# Fitting a nanobody to the helices and loops of CpaE

How does a binder hold a surface that mixes greasy side chains, exposed backbone and positive charge? Leucines favor nonpolar company, while backbone groups that give up water need hydrogen-bond partners in return. That was the problem posed by this site on the pilus assembly protein CpaE from Actinomycetes.

The target sequence, possibly a single domain of the protein, was: MITVEQAKRLRKAGALWVPGAGDRFLVPDRDMDDDVFVVSDMTVEVHDYPGGKVIGFNGTTEWALDSIEQREVIWLPREEQLRTLLGNQFVSLTATGDGYTVRTQAGEYTATDAEQAYAEALLDLLEG

The starting nanobody was: DVQLVESGGGLVQAGGSLRVSCAASGRTSSIKAVGWFRQAPGKEREFVAAIYWEVDLIYYADSVKGRFTISRDSAKNTVYLQMNSLKPEDTAVYYCAAAVSLNDFDPGDENDYNYWGQGTQVTVSS

Folding the sequences together gives this model.
């Protein structure tokens, strides 16, 4: 999965999130930093209550998310989303011994996780 | 330096279509993103749409989403804004702007753009 640091760098470069079904995000600085959320047609969330965990639909962590603004969430792009954003810059993905190399027209980017290799490729174009 | 020239503005009836263009010249290799902004009489300038130069990132203001399409032709260093289903409230001077750095960049924030065109008037009659 893309790292939180890489995701923060994407946001800083203006890669603003337009939410869609199946998208992943996290909410920093609200005691939810370790939780990855997924957007669905029904919002699916997990609550901790006395007596056990409760799965909610349609915003049942609503108390925690009701006042969360777009600037308070970090989008975690999937591999296909990162590749789509690269567009015509993307050349190839190659498996290496214990990792992956993404090649673009601008260079090569290697990581143990393919999403992290894609993210570095995209960040080089945006930050560069 | 980057120079930007808008063209294609004019008078059109409500429901009609118009395409405006932003031609870039000078140090065009420095361009990272191009945005369209508009200013109606008596109002502050507002974001319309933005497109990144090297990657497939595009953004629209909610008020134009589904009606306007931004595109680029990098061979001609030109960005287009296709405006369909035009409404009288779309009447404004349309400006293009270029950003040459994406450090702490918000495509909707006019203060993050470095170079600006002179604008082209779009008037939508009811």
């Amino acid at each position: 999965m893309i790292t939180v640091e890489q995701a923060k760098r994407l946001r800083k470069a203006g890669a603003l999130w337009v939410p869609g079904a199946g998208d992943r995000f996290l909410v920093p600085d609200r005691d939810m930093d370790d939780d990855v959320f997924v957007v669905s047609d029904m919002t699916v969330e997990v609550h901790d209550y006395p007596g056990g965990k409760v799965i909610g639909f349609n915003g049942t962590t609503e108390w925690a998310l009701d006042s969360i603004e777009q600037r308070e969430v970090i989008w975690l792009p999937r591999e296909e989303q990162l590749r789509t954003l690269l567009g015509n810059q993307f050349v190839s993905l190659t498996a290496t011994g214990d990792g992956y190399t993404v090649r673009t027209q601008a260079g090569e980017y290697t990581a143990t996780d393919a999403e992290q290799a894609y993210a570095e490729a995209l960040l080089d174009l945006l930050e560069g | 330096d980057v120079q930007l020239v808008e063209s294609g503005g004019g008078l059109v009836q409500a429901g009609g279509s118009l395409r405006v263009s932003c031609a870039a010249s000078g140090r065009t290799s420095s361009i990272k993103a191009v945005g369209w902004f508009r200013q109606a009489p008596g109002k502050e300038r507002e974001f319309v749409a933005a497109i990144y130069w090297e990657v497939d990132l595009i953004y629209y203001a909610d008020s134009v989403k589904g009606r306007f399409t931004i595109s680029r032709d990098s061979a001609k260093n030109t960005v287009y804004l296709q405006m369909n289903s035009l409404k009288p409230e779309d009447t404004a001077v349309y400006y293009c702007a270029a950003a040459v750095s994406l450090n702490d960049f918000d495509p909707g924030d006019e203060n993050d753009y470095n170079y600006w065109g002179q604008g082209t008037q779009v008037t939508v009659s009811s």

Residues are numbered sequentially along each chain, not by an antibody scheme. Nothing was measured in a lab: every structure and outcome here was computed.

At the outset, the binder's CDR2 loop lay against target Leu85, Leu122, Leu125 and Leu126 and reached the target loop around Gly14. Its CDR3 ran along the target from Lys12 to Leu16. Each variant was made from the current lead, initially this starting design.

## Variant 1

Adding V55Y, D106R and P107F was predicted to make binding much weaker. Binder Val55 had nestled among target Leu122, Leu125 and Leu126, while binder Pro107 rested on target Gly14 and Leu16, the latter grazed by binder Asp106. No reliable complex emerged. Bulkier side chains may have crowded these spots, but no edit could be singled out.

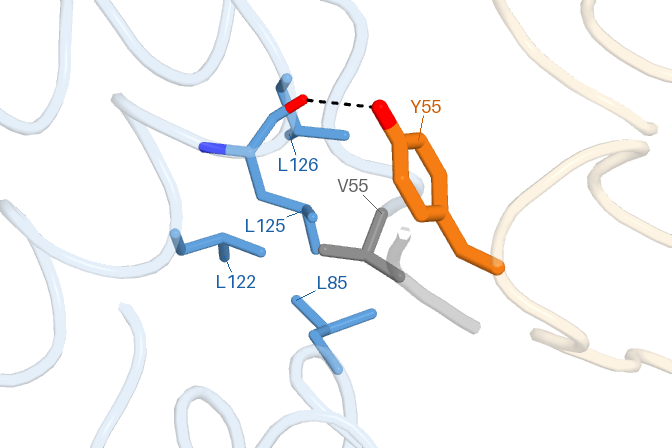
V55Y beside target Leu85, Leu122, Leu125 and Leu126, with the old side chain gray, the new one orange and target residues blue. These views use one predicted model apiece and draw its polar contacts as dashes; only those that persist from model to model count as bonds in the text.

## Variant 2

For predicted binding, Y52F, P107I and N114D together were beneficial. Without its hydroxyl, binder residue 52 lost its hydrogen bonds to the target backbone, but its ring lay against target Gly14 and Leu126. Binder Ile107 touched target Leu16, and binder Asp114 made no lasting contact. Elsewhere, binder Lys32 gained a hydrogen bond to target Leu125's backbone. The credit could not be divided, and all three edits entered the current lead.

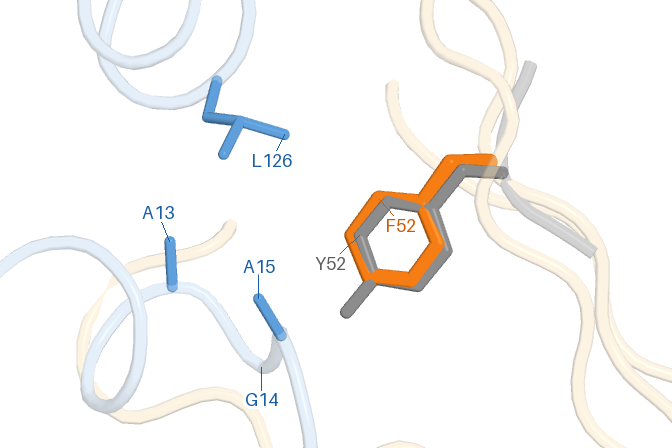
Y52F with target Ala13, Gly14, Ala15 and Leu126.

## Variant 3

When D56E went into CDR2, predicted affinity rose, and the edit was kept. Like the aspartate before it, binder Glu56 leaned on target Leu85 and hydrogen-bonded to it backbone to backbone. The unchanged contacts did not explain the gain.

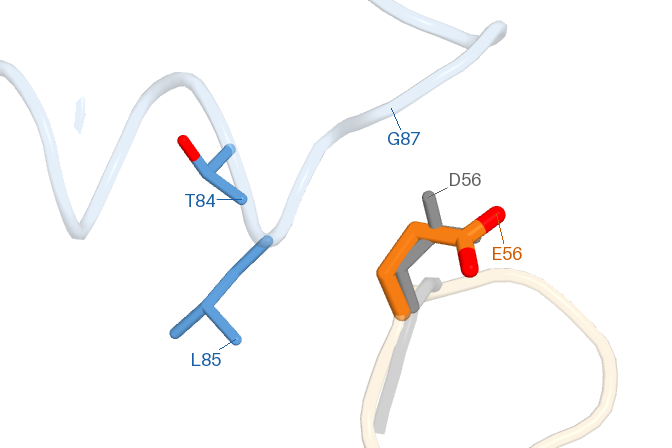
D56E with target Thr84, Leu85 and Gly87.

## Variant 4

Given E56T, Y59G and F105Y, binding was expected to be greatly diminished. Binder Glu56, Tyr59 and Phe105 had hydrogen-bonded to the backbone of target Leu85, Leu16 and Lys12, respectively, and the variant could not be placed confidently. Losing the whole tyrosine side chain was one plausible cause.

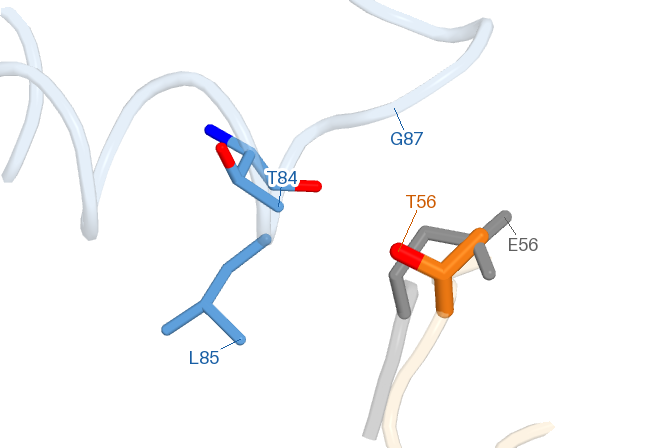
E56T laid onto the earlier design's pose, near target Thr84, Leu85 and Gly87.

## Variant 5

When N103D was introduced into the current lead, modelled binding was sharply weakened. In CDR3, Asn103 had only brushed target Lys12. An aspartate might seem a natural partner for that lysine, yet no trustworthy arrangement emerged, and the contacts offered no explanation.

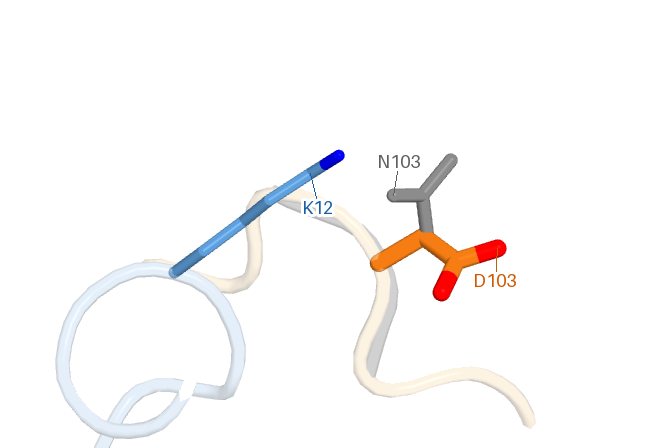
N103D overlaid on the earlier pose, beside target Lys12.

## Variant 6

With K32Q, F52V and L102M, predicted engagement faded badly, leaving the binder's position uncertain. Lys32 in CDR1 had hydrogen-bonded to target Leu125's backbone, and binder Phe52 and Leu102 had both pressed on target Leu126. Disturbing that nonpolar cluster may have contributed.

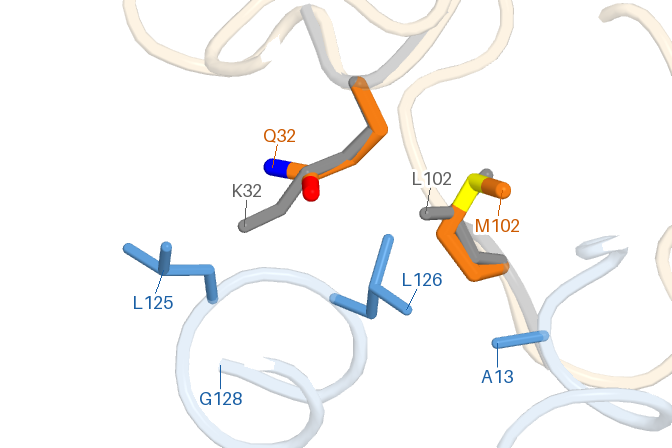
L102M and K32Q overlaid on the earlier pose, with target Ala13, Leu125, Leu126 and Gly128.

## Variant 7

Adding E56D, D104E and F105R was expected to make binding far weaker. Binder residue 56, beside target Leu85, reverted to aspartate. Binder Asp104 and Phe105 had paired their backbones with that of target Lys12, and no dependable complex remained. An arginine near that lysine may have been repelled, though its effect was not isolated.

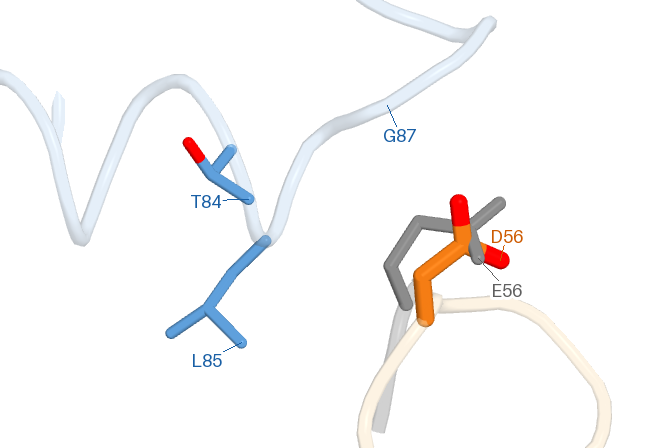
E56D with target Thr84, Leu85 and Gly87.

## Variant 8

For computed binding, L102W alone was strongly detrimental. Binder Leu102 had fitted against target Ala13 and Leu126, whereas the tryptophan variant found no convincing placement. Both residues are hydrophobic, so size or shape probably mattered.

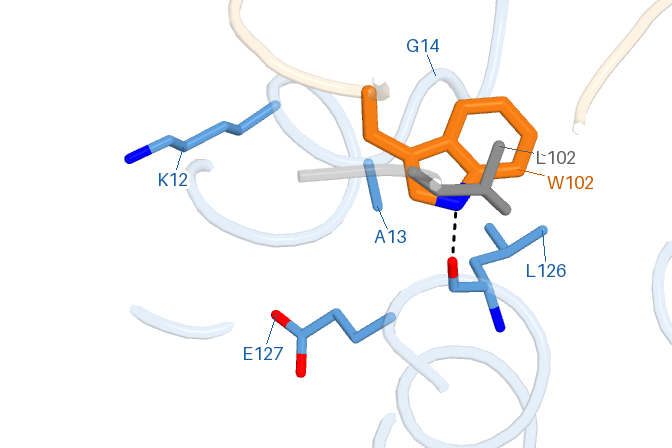
L102W with target Lys12, Ala13, Gly14, Leu126 and Glu127.

## Variant 9

When E54R, N103D and I107P went in, predicted affinity rose, and this became the current lead. Binder Arg54, like the glutamate it replaced, only skimmed the target. Binder Asp103 formed a salt bridge with target Lys12. The binder's restored Pro107 again covered target Gly14, and its Phe105 regained a backbone hydrogen bond there, although its Lys32 lost the bond to target Leu125. N103D had been harmful alone, so its effect apparently depended on the accompanying edits.

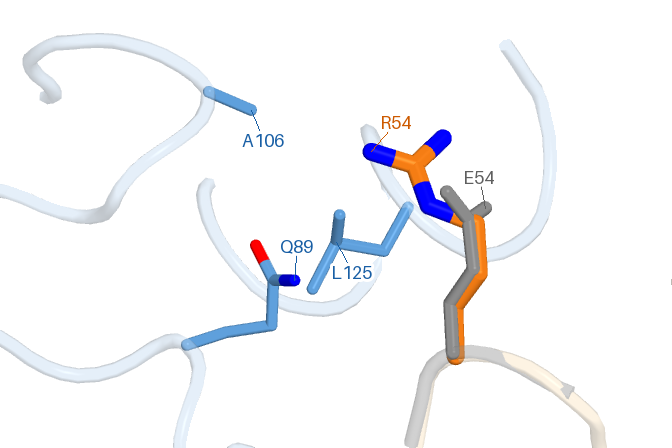
E54R with target Gln89, Ala106 and Leu125.

## Variant 10

Given Y59F, expected binding was severely diminished. Binder Tyr59 had rested on target Leu16 and Val18 while hydrogen-bonding to that leucine's backbone. Removing just the hydroxyl left no reliable complex, suggesting that this bond was an important anchor.

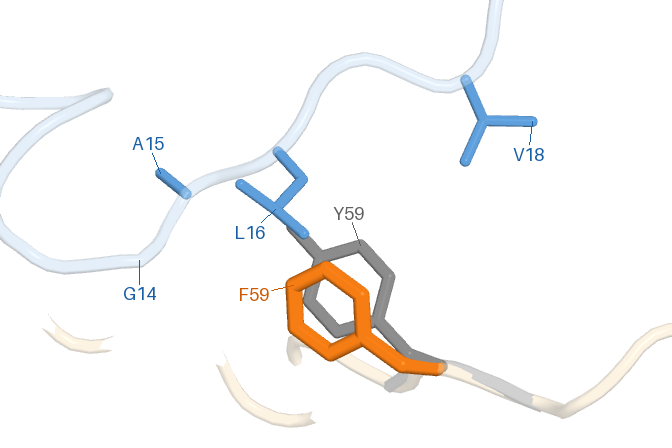
Y59F overlaid on the earlier pose, with target Gly14, Ala15, Leu16 and Val18.

## Variant 11

When F105E was introduced, modelled binding was greatly weakened. Binder Glu105 made a salt bridge with target Arg11, but the position's backbone bonds to target Lys12 and Gly14 disappeared. Binder Leu102 also left target Ala13 and Leu126. The new charge pair seemingly came at the cost of CDR3's wider fit.

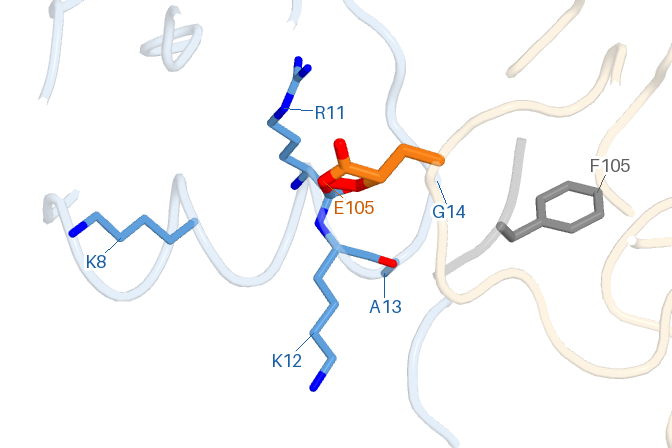
F105E with the old binder laid onto the new pose, near target Lys8, Arg11, Lys12 and Gly14.

## Variant 12

With S101G, L102P and D104L, predicted engagement faded. Binder residue 101 had no steady contact in either form, and binder Leu104 still touched target Lys12 but lacked the backbone bond. Binder Pro102 gave up target Ala13 and Leu126, and binder Asp103 lost its salt bridge. Together, the edits probably reshaped CDR3.

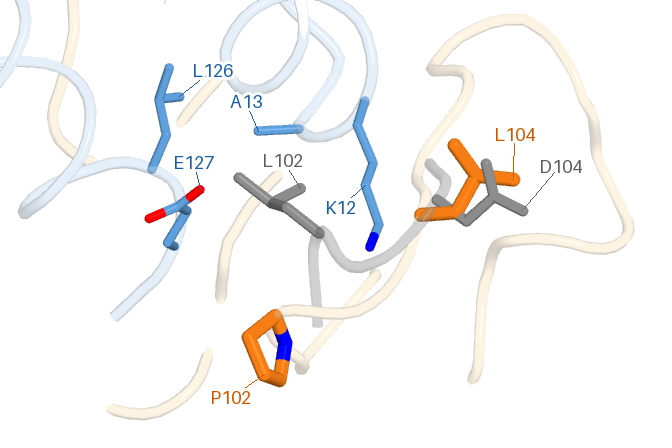
L102P and D104L with target Lys12, Ala13, Leu126 and Glu127.

## Variant 13

Adding V34I, F52Y and E56N was predicted to make binding weaker. Binder residue 34 stayed out of steady contact, while binder Tyr52 and Asn56 gained hydrogen bonds to the backbone of target Gly14 and Thr84, respectively. However, binder Phe105 lost its backbone bonds and binder Pro107 slipped off target Gly14. The CDR3 losses may have outweighed the CDR2 gains.

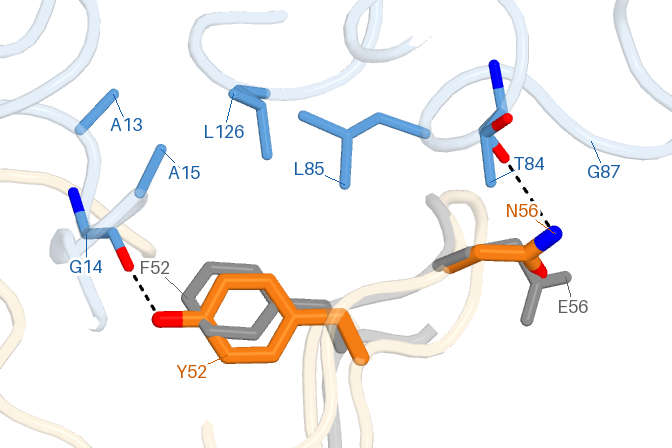
F52Y and E56N with target Gly14, Thr84, Leu85 and Leu126.

## Variant 14

For modelled binding, K32F, E56A and L102E were highly detrimental, and no credible placement emerged. Binder Lys32 had only grazed the target's C-terminal end, and binder Glu56 had leaned on target Leu85. One possible culprit was the charge introduced where binder Leu102 had met nonpolar target Ala13 and Leu126.

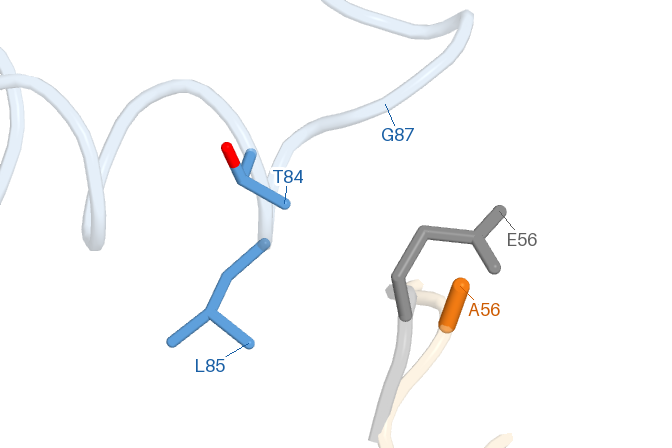
E56A overlaid on the earlier pose, with target Thr84, Leu85 and Gly87.

## Variant 15

When L57I, Y59T and P107N went in, predicted affinity fell steeply. Binder Leu57 had sat against target Ala15 and Leu85, with binder Tyr59 and Pro107 on target Leu16. The new geometry was uncertain, but threonine was probably too short to stand in for tyrosine, whatever the other edits contributed.

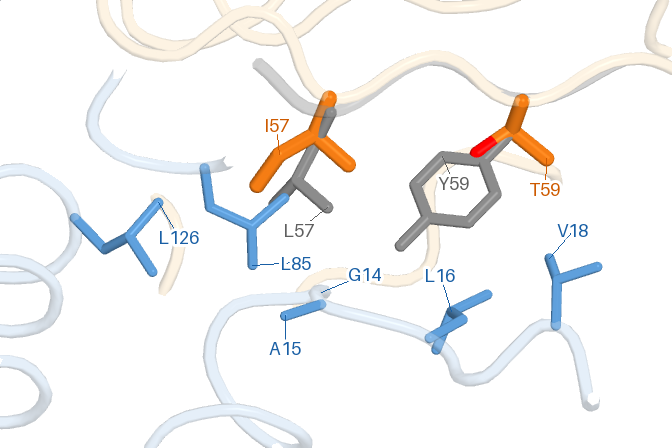
L57I and Y59T overlaid on the earlier pose, with target Ala15, Leu16, Val18 and Leu85.

## Variant 16

Given K32Y, E56S and F105N, binding was expected to be much diminished, with no dependable complex. Binder Lys32 had been peripheral, while binder Glu56 and Phe105 had hydrogen-bonded through their backbones. Serine and asparagine retain those backbone groups, so the earlier contacts gave no clear explanation.

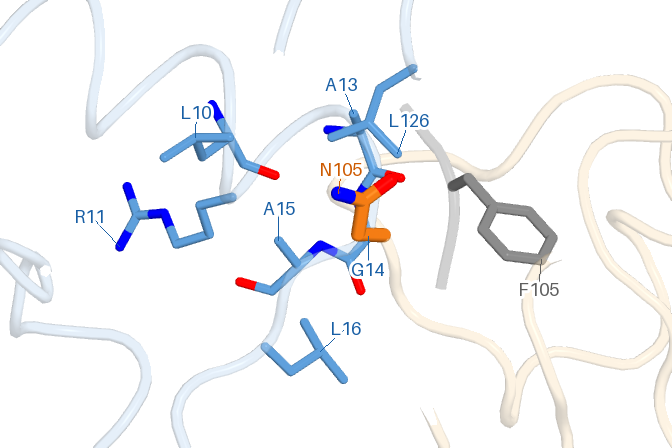
F105N overlaid on the earlier pose, with target Arg11, Ala13, Gly14 and Leu16.

## Variant 17

When L57F, L102G and D103R were introduced, computed binding was sharply weakened. Binder Phe57 kept the leucine's partners, but binder Gly102 scarcely reached target Leu126. Binder Arg103 exchanged the salt bridge to target Lys12 for one to target Glu127, coming near the like charge of target Arg9. Binder Asp104 also lost its backbone bond. Poorer packing and repulsion could both have contributed.

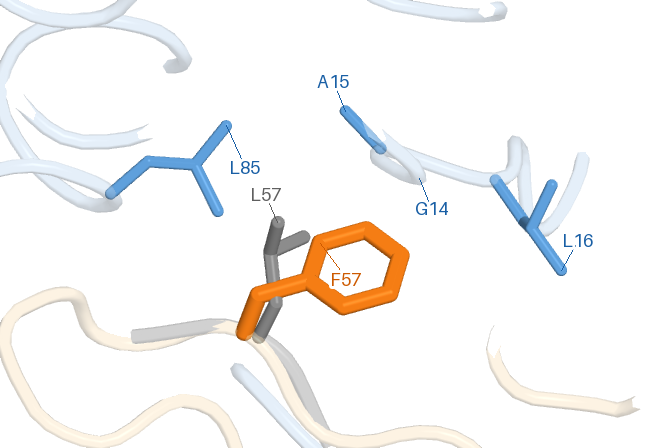
L57F with target Gly14, Ala15, Leu16 and Leu85.

## Variant 18

With L57V, L102M and D103F, predicted engagement faded drastically, and the binder could not be positioned with confidence. The edits shortened the side chain facing target Leu85, reshaped one facing target Leu126 and removed the acid paired with target Lys12. Any of these might have mattered.

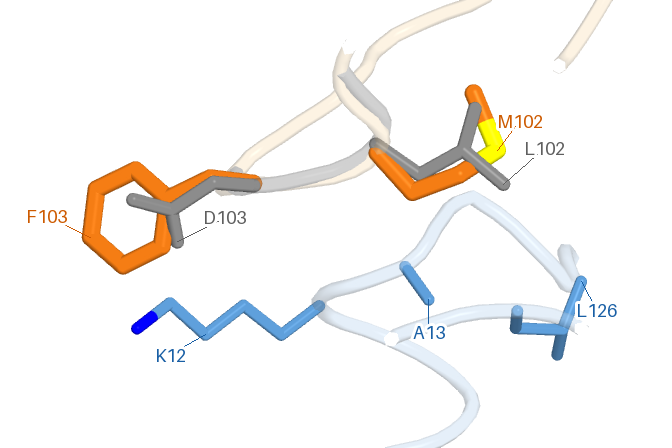
L102M and D103F overlaid on the earlier pose, with target Lys12, Ala13 and Leu126.

## What this target wants from a binder

The best design was variant 9, carrying Y52F, E54R, D56E, N103D and N114D relative to the start. Its predicted binding was far better than the starting design's, with moderate confidence in the modelled interface.

Its sequence was: DVQLVESGGGLVQAGGSLRVSCAASGRTSSIKAVGWFRQAPGKEREFVAAIFWRVELIYYADSVKGRFTISRDSAKNTVYLQMNSLKPEDTAVYYCAAAVSLDDFDPGDENDYDYWGQGTQVTVSS

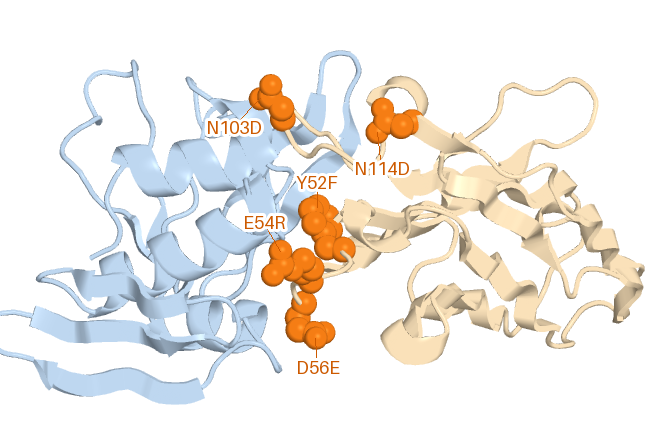
The whole final complex, with the target pale blue, the binder pale orange and side chains that differ from the start as orange spheres.

In the binder's CDR2, the predictions favored nonpolar Phe52, Val55 and Leu57 against the target's leucines, glutamate over aspartate at 56, and Tyr59 with its hydroxyl available to target Leu16's backbone. In CDR3, they favored a leucine-sized hydrophobe at 102, Asp104 and Phe105 for backbone pairing, and Pro107 against the target loop. Binder Asp103 paired with target Lys12, but was favored only alongside binder Arg54 and Pro107.

Many of these preferences rested on combined edits. The clearest things to avoid came from single ones: removing the hydroxyl at binder position 59, putting tryptophan at 102, or putting glutamate at 105. More broadly, the predictions did not reward a new hydrogen bond or salt bridge when CDR3 lost its existing hold on the target.